The target is a putative signal peptide protein from Rhodobacterales.

Target sequence, possibly one domain of the protein: MIRAFILTLLFAAPAAANPIADVICDDTPRMKTKLERQLRAEKQSIGLRGPEQVVEVWTDERGDWTMVITYASGKSCIVAMGEAWTDLPRKDPA

Starting nanobody (VHH), numbered sequentially along the chain: EVQLVESGGGLVQAGGSLRLSCVASGITFDSISLAWYRQPPGNERDWVATILVSYTKYADSVKGRFTVSRDNAKNTLYLQMNSLEPEDTATYYCWDNDDAIWGQGTLVTVSS

Predicted structure:
Amino acid sequence: MIRAFILTLLFAAPAAANPIADVICDDTPRMKTKLERQLRAEKQSIGLRGPEQVVEVWTDERGDWTMVITYASGKSCIVAMGEAWTDLPRKDPA
Amino acid sequence: EVQLVESGGGLVQAGGSLRLSCVASGITFDSISLAWYRQPPGNERDWVATILVSYTKYADSVKGRFTVSRDNAKNTLYLQMNSLEPEDTATYYCWDNDDAIWGQGTLVTVSS
């Protein structure tokens, strides 16, 4: 009996960094509590994404950031997270 | 417990004006994303206007006629409605996007 040892190299693919695939949604009051208590974050920046969606950037003291979309349905979703949030100066007007 | 209470609705003739108020009760009104919606009789709730800090945005059907504003000292959101038309007839609701809270609504009826 010949046992062929096929050494299958398991390539551990790096986890795909797809922020959309990792979307986490919750009711807005619960999401706010998670951001404040668990991530120790504060709202730093906001913008509109159409009339009924607010984009929020939450940061902690270290500059770790969480990007949230809040919908008029009363849901908020984390769409991306990262570190080193940095404001850039605006270019001088012409 | 925070509650939003709209007032200022009523019956008005076409071309008239009304000012709606939305007052927060219970705690200090520190939300930065607030909006007005309306629900015409027998229809779905439609977006009217949003105020985001100092930015305002309006539905096309109300631009130039409606103005949203707020007074943080009074915990109040306003909707000034001018040049009212019969299609503006609806129950008007304020919406606090930060806390996901609806008001109870105030009825506006515009007669021709």
């Amino acid at each position: 009996m010949i046992r062929a040892f096929i050494l299958t190299l398991l390539f551990a693919a790096p986890a795909a960094a797809n922020p959309i695939a990792d979307v986490i949604c919750d009711d807005t009051p619960r999401m706010k509590t998670k951001l404040e208590r668990q991530l120790r974050a504060e709202k730093q920046s906001i913008g509109l994404r159409g009339p009924e969606q607010v984009v929020e950037v939450w940061t902690d003291e270290r500059g770790d950031w969480t990007m949230v979309i809040t919908y008029a349905s009363g849901k908020s979703c984390i769409v991306a997270m990262g570190e080193a949030w940095t404001d850039l100066p605006r270019k001088d007007p012409a | 417990e925070v509650q939003l209470v709209e007032s200022g609705g009523g019956l008005v003739q076409a071309g008239g004006s009304l000012r709606l108020s939305c007052v927060a009760s219970g705690i200090t009104f520190d939300s930065i994303s607030l909006a007005w919606y309306r629900q015409p009789p027998g229809n779905e709730r439609d977006w009217v206007a949003t105020i985001l800090v100092s930015y305002t945005k309006y539905a096309d059907s109300v631009k130039g006629r409606f103005t949203v504003s707020r007074d943080n000292a009074k915990n109040t959101l306003y909707l000034q409605m001018n040049s009212l038309e019969p299609e503006d007839t609806a129950t008007y609701y304020c919406w606090d996007n930060d806390d996901a809270i609806w008001g109870q609504g105030t009825l506006v009826t515009v007669s021709s």

All structures and binding outcomes here are computational predictions, and none has been measured.

## Mutant 1: S33N

S33, in the binder's CDR1, only grazes target V54. With asparagine in its place, predicted binding is reduced, and the starting design remains the current lead. The mutant cannot be placed reliably on the target, so its contacts offer no explanation.

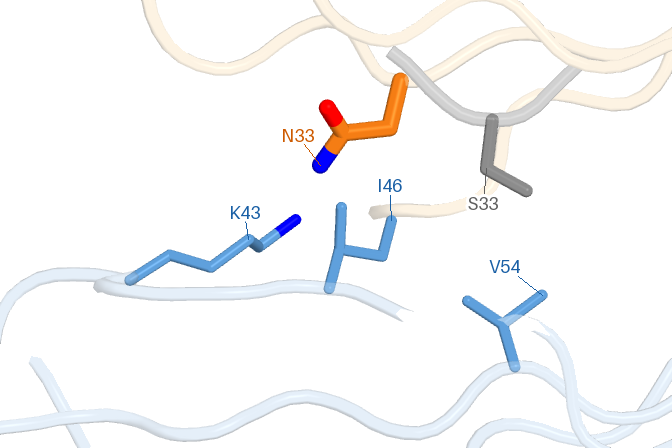
S33N near target K43, I46 and V54, with the old side chain in gray, the new one in orange and target residues in blue. These views use one predicted model apiece and draw its polar contacts as dashes; the text goes by what most predictions agree on, which may be fewer bonds.

## Mutant 2: I32D

Binder I32, also in CDR1, rests against target I46. Substituting aspartate improves predicted binding, and this mutant becomes the current lead. D32 still touches I46 and adds a salt bridge to target K43. The gain probably comes from putting a negative charge within reach of that lysine.

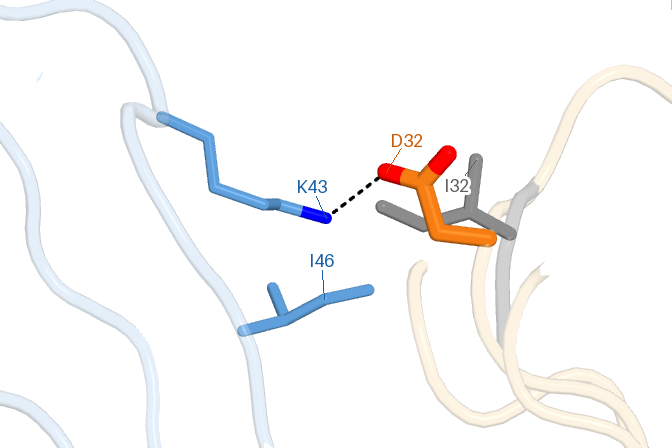
I32D beside target K43 and I46.

## Mutant 3: N97E

In CDR3, binder N97 makes only faint contact with target T28, V54, T70, Y71 and A72. Predicted binding is reduced with glutamate here.

E97 forms a salt bridge to target K32, touches V54 and hydrogen-bonds to T70, but it also sits near the negative charge of target E56. Elsewhere, binder D98 replaces D99 as a partner of K32, and binder Y37 loses its hydrogen bond to target E52. Repulsion and the cost of burying a carboxylate may outweigh the new bonds.

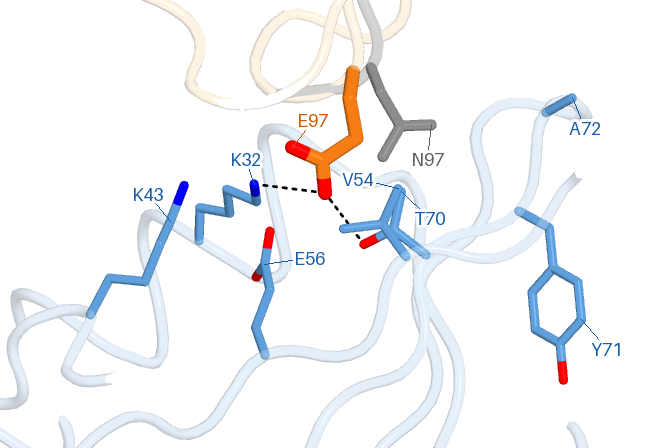
N97E among target K32, V54, E56 and T70.

## Mutant 4: N97D

Aspartate replaces the same loosely engaged binder N97, keeping its shape but adding a charge near target V54 and T70. Predicted binding is greatly reduced. The modelled complex is too uncertain to interpret, though the two acidic substitutions together suggest that this site disfavors negative charge.

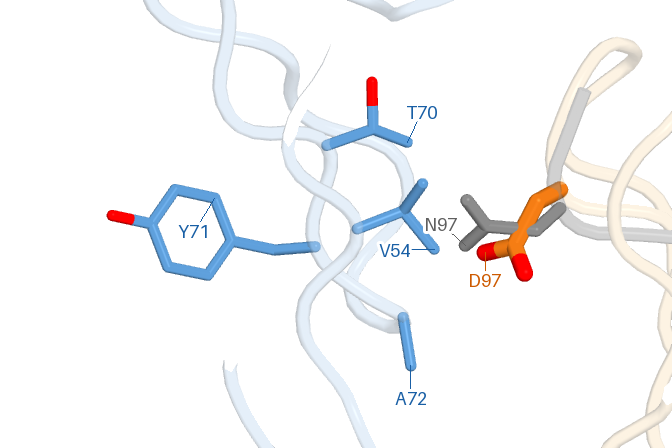
N97D with target V54, T70, Y71 and A72.

## Mutant 5: N97F

Binder N97, which skims target V54 and the stretch from T70 to A72, becomes phenylalanine. Predicted binding is greatly improved, and the current lead now carries I32D and N97F.

The ring lies against target E52, V54, T70, Y71 and A72. Binder T50 and K57 also pick up contacts with target P51, while binder A100 leaves target T28. A large, flat, nonpolar side chain likely fills space that asparagine leaves open, without burying a charge.

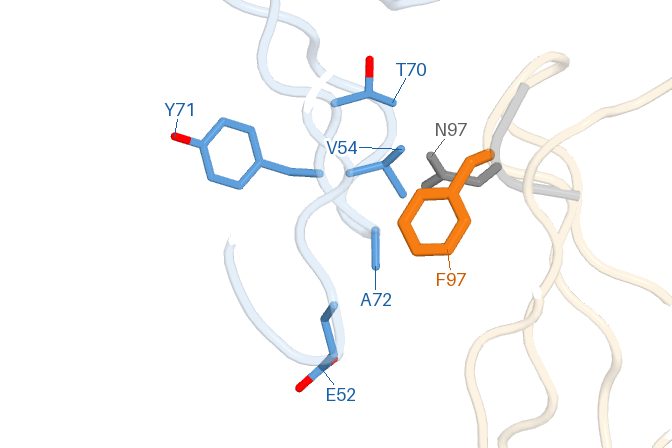
N97F amid target E52, V54, T70, Y71 and A72.

## Mutant 6: D98W

Binder D98, in CDR3, forms a salt bridge with target K43 while lying close to the like-charged target E56. Exchanging it for tryptophan reduces predicted binding. W98 leans on target K32, K43 and W58, but the salt bridge is gone. That charge pair seems to be worth more than the added surface and the relief from E56.

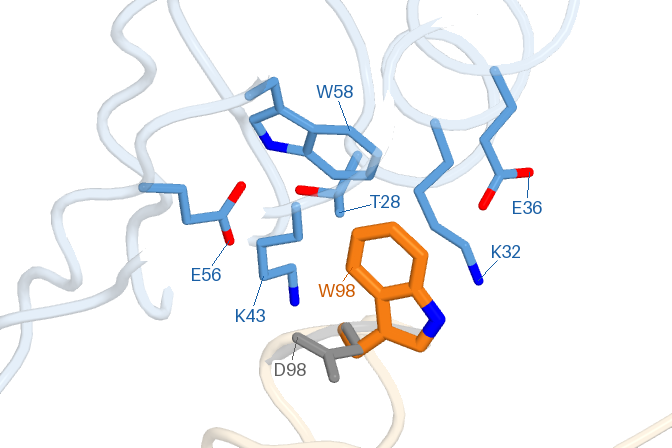
D98W with target K32, K43, E56 and W58.

## Mutant 7: W95Y

In the binder's CDR3, W95 covers target A72 and G74. Tyrosine leaves predicted binding essentially unchanged, so the current lead keeps W95. Y95 still touches A72 and hydrogen-bonds to the backbone of both residues, which may compensate for its smaller ring.

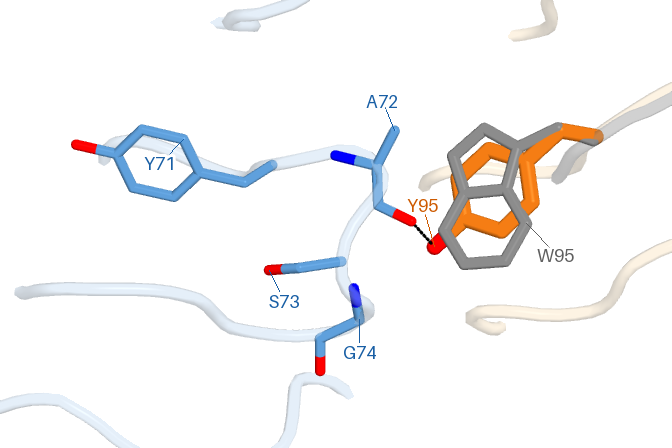
W95Y alongside target Y71, A72, S73 and G74.

## Mutant 8: T50N

Binder T50, in CDR2, hydrogen-bonds to the backbone of target P51. When it becomes asparagine, predicted binding is sharply reduced.

N50 touches target L48 and no longer makes that bond. The binder's framework contacts also change: Y37 switches its hydrogen bond from target E52 to the P51 backbone, and W47 loses both its bond to P51 and its contact with E52. Threonine probably helps hold this target loop in register with the framework.

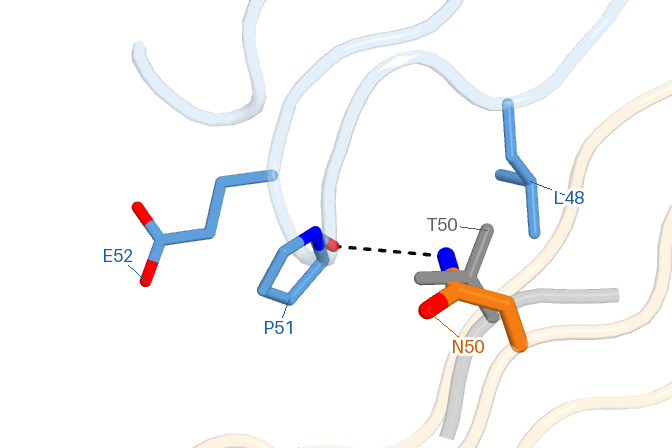
T50N near target L48, P51 and E52.

## Mutant 9: L52Q

L52, in the binder's CDR2, sits on a nonpolar patch formed by target strand residues I46, G47, L48 and V54. Glutamine greatly reduces predicted binding. Q52 keeps all of these contacts except V54, and the hydrogen bonds from binder Y37 and T50 to the target's P51–E52 loop disappear. A polar amide is likely a poor match for this hydrophobic surface.

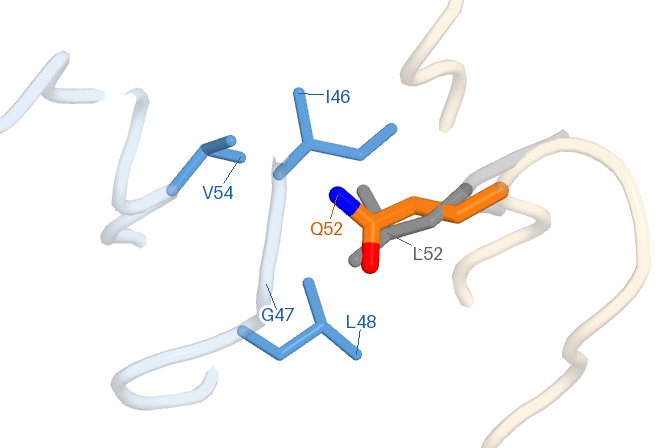
L52Q with target I46, G47, L48 and V54.

## Mutant 10: F97I

Isoleucine replaces binder F97, whose ring spans target E52, V54, T70, Y71 and A72. The result is a large reduction in predicted binding. I97 reaches only V54, and binder S33 loses its own contact with that residue. Hydrophobicity alone appears insufficient without the ring's reach and breadth.

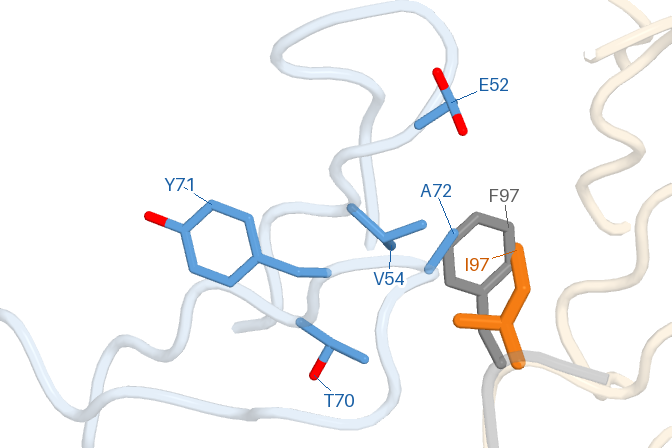
F97I among target E52, V54, T70, Y71 and A72.

## Mutant 11: F97T

Binder F97, which bridges target E52 and V54 to the T70–A72 stretch, becomes threonine. Predicted binding is strongly reduced. T97 touches only T70, and binder S33 and L52 both lose contact with V54. As with isoleucine, a short, branched side chain probably leaves the site underfilled and loosens its neighbors.

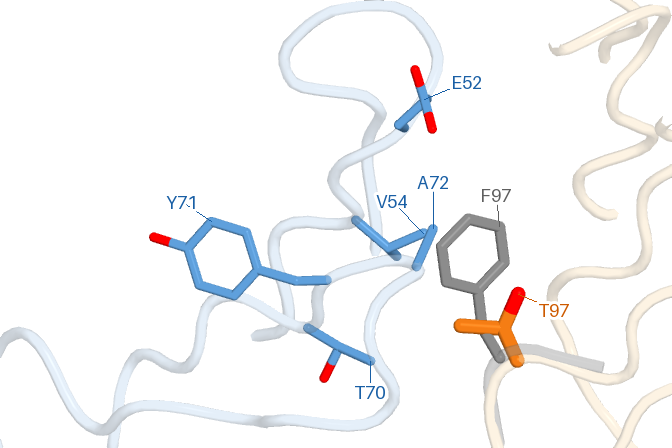
F97T with target E52, V54, T70, Y71 and A72.

## Mutant 12: S33T

In the current lead, binder S33 rests on target V54. Predicted binding is about the same with threonine, and the substitution is not carried forward. T33 keeps the V54 contact and binder T50 gains one with target L48, while binder D32 loses its salt bridge and binder L52 comes away from V54. An extra methyl group seems to fit, with some rearrangement and no net benefit.

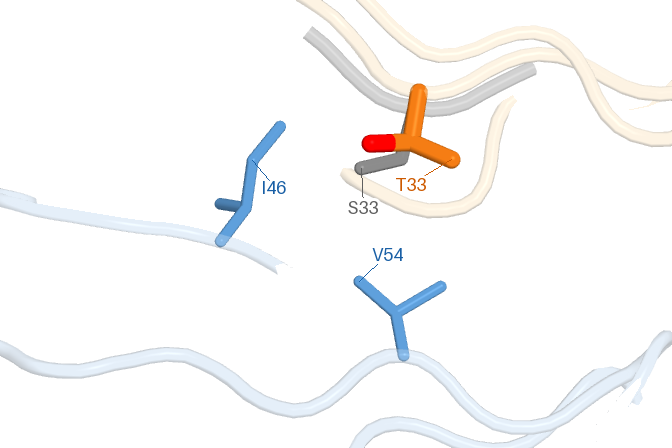
S33T beside target I46 and V54.

## Mutant 13: L52I

Binder L52, lying across target I46, G47, L48 and V54, is swapped for its isomer isoleucine. This leaves predicted binding effectively unchanged, and the current lead retains leucine. I52 covers the same residues, and binder V53 settles against I46. The patch apparently accepts either branching pattern in an aliphatic side chain of this size.

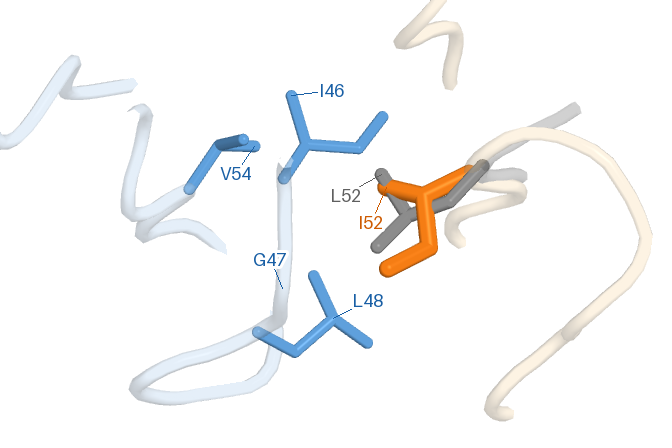
L52I near target I46, G47, L48 and V54.

## Mutant 14: S33K

Lysine takes the place of binder S33, next to target V54. Predicted binding is greatly reduced. K33 keeps that contact and forms a salt bridge with target E56, but it also approaches the positive charge of target K43. Repulsion, along with the difficulty of fitting a long side chain here, probably outweighs the new charge pair.

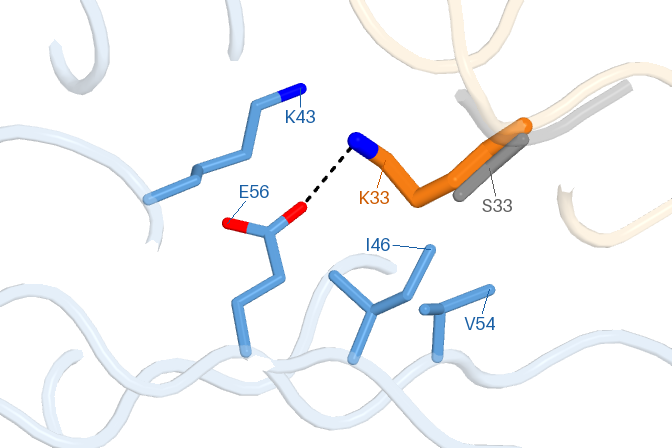
S33K among target K43, I46, V54 and E56.

## Mutant 15: L52W

Binder L52, in contact with target I46, G47, L48 and V54, becomes tryptophan. A steep reduction in predicted binding follows. W52 touches I46, G47 and L48 but misses V54. Binder S33 also loses V54, and binder Y37 loses its hydrogen bond to target E52. The bulky ring may prop the two surfaces apart.

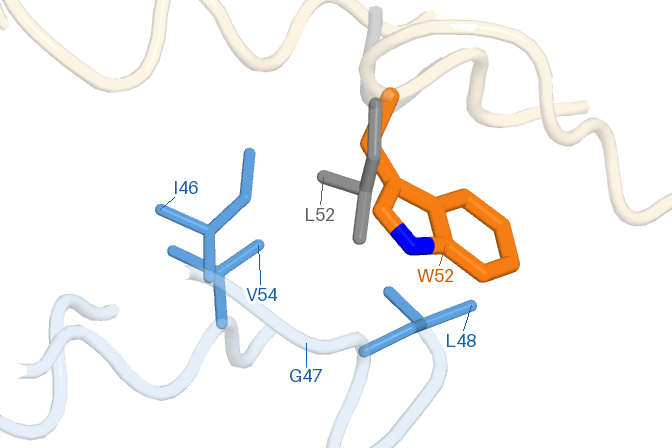
L52W alongside target I46, G47, L48 and V54.

## Mutant 16: L52Y

Tyrosine replaces binder L52 on the same target patch of I46, G47, L48 and V54. Here too, predicted binding is greatly reduced. Y52 retains the first three residues, but neither it nor binder S33 touches V54. Bonds to the target's P51–E52 loop rearrange, and a new salt bridge from binder R45 to target E52 does not rescue the mutant. Both aromatic substitutions suggest that a ring is the wrong shape for this position.

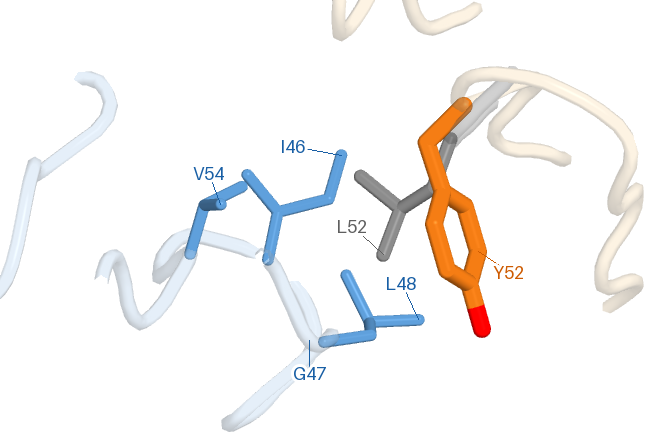
L52Y with target I46, G47, L48 and V54.

## Mutant 17: V53G

V53, in the binder's CDR2, just brushes target I46. Removing its side chain sharply reduces predicted binding. G53 has similarly slight contact with I46, so the local contacts do not explain the result. Farther away, binder Y37, T50 and K57 lose interactions with the target's P51–E52 loop, perhaps because glycine makes CDR2 more flexible.

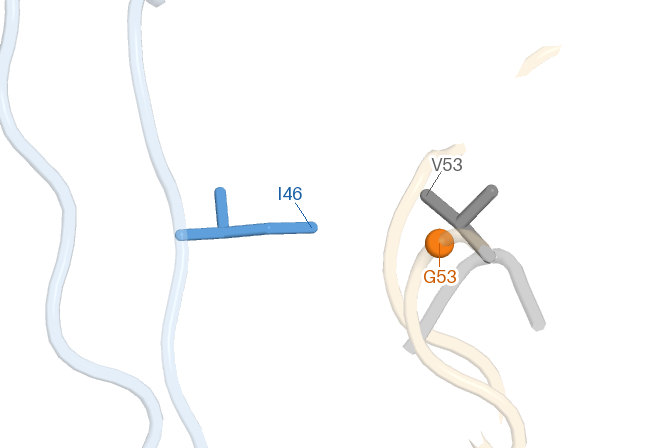
V53G next to target I46.

## Mutant 18: S33L

Binder S33, which touches target V54, becomes leucine. Predicted binding is strongly reduced. L33 still meets V54, but the salt bridge from binder D32 to target K43 is lost, as are the hydrogen bonds from binder Y37 and T50. Since asparagine, lysine and leucine all do worse while threonine is tolerated, size is the likeliest constraint.

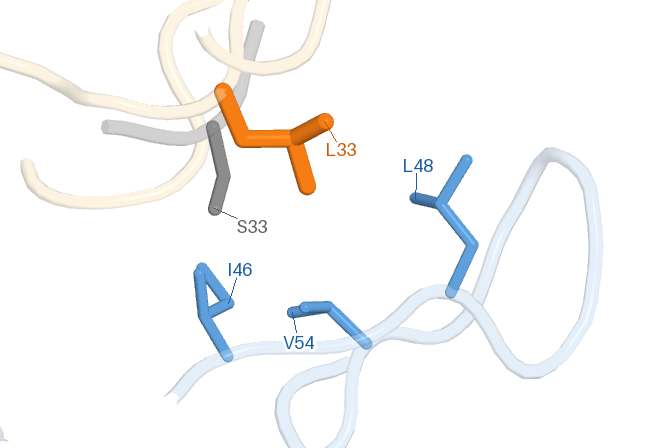
S33L near target I46, L48 and V54.

## What the predictions favor

The best design carries I32D and N97F. Its predicted binding is greatly improved over the start, and its interface is modelled with confidence.

Final sequence: EVQLVESGGGLVQAGGSLRLSCVASGITFDSDSLAWYRQPPGNERDWVATILVSYTKYADSVKGRFTVSRDNAKNTLYLQMNSLEPEDTATYYCWDFDDAIWGQGTLVTVSS

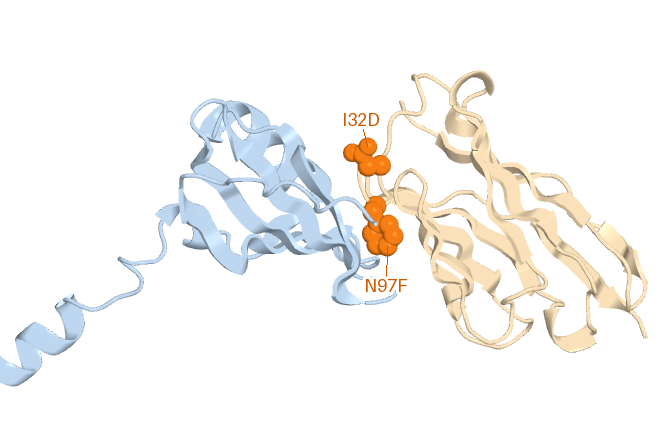
The whole final complex, with the target in pale blue, the binder in pale orange and the side chains from I32D and N97F as orange spheres.

The predictions favor a hydrophobic core around target V54, built from side chains of particular shapes. Binder position 97 does best with phenylalanine, whose ring also reaches target E52 and T70–A72. Position 52 suits leucine or isoleucine, which cover target I46–L48 while staying in touch with V54. Position 33 is best kept small, as serine or threonine.

Around this core, the predictions favor aspartates at binder positions 32 and 98, both paired with target K43, and tryptophan or tyrosine at position 95 beside target A72 and G74. Binder T50 and framework residues Y37 and W47 hold the target's P51–E52 loop through hydrogen bonds, possibly with indirect support from binder V53. Many of the largest predicted losses coincide with disruption of these bonds.

The binder substitutions to avoid, on these predictions, are acidic or short, branched residues at 97, glutamine or aromatic rings at 52, side chains larger than threonine at 33, asparagine at 50, glycine at 53 and tryptophan at 98. New charges need particular care near target K43 and E56, where a side chain can gain a salt bridge and still end up beside a like charge.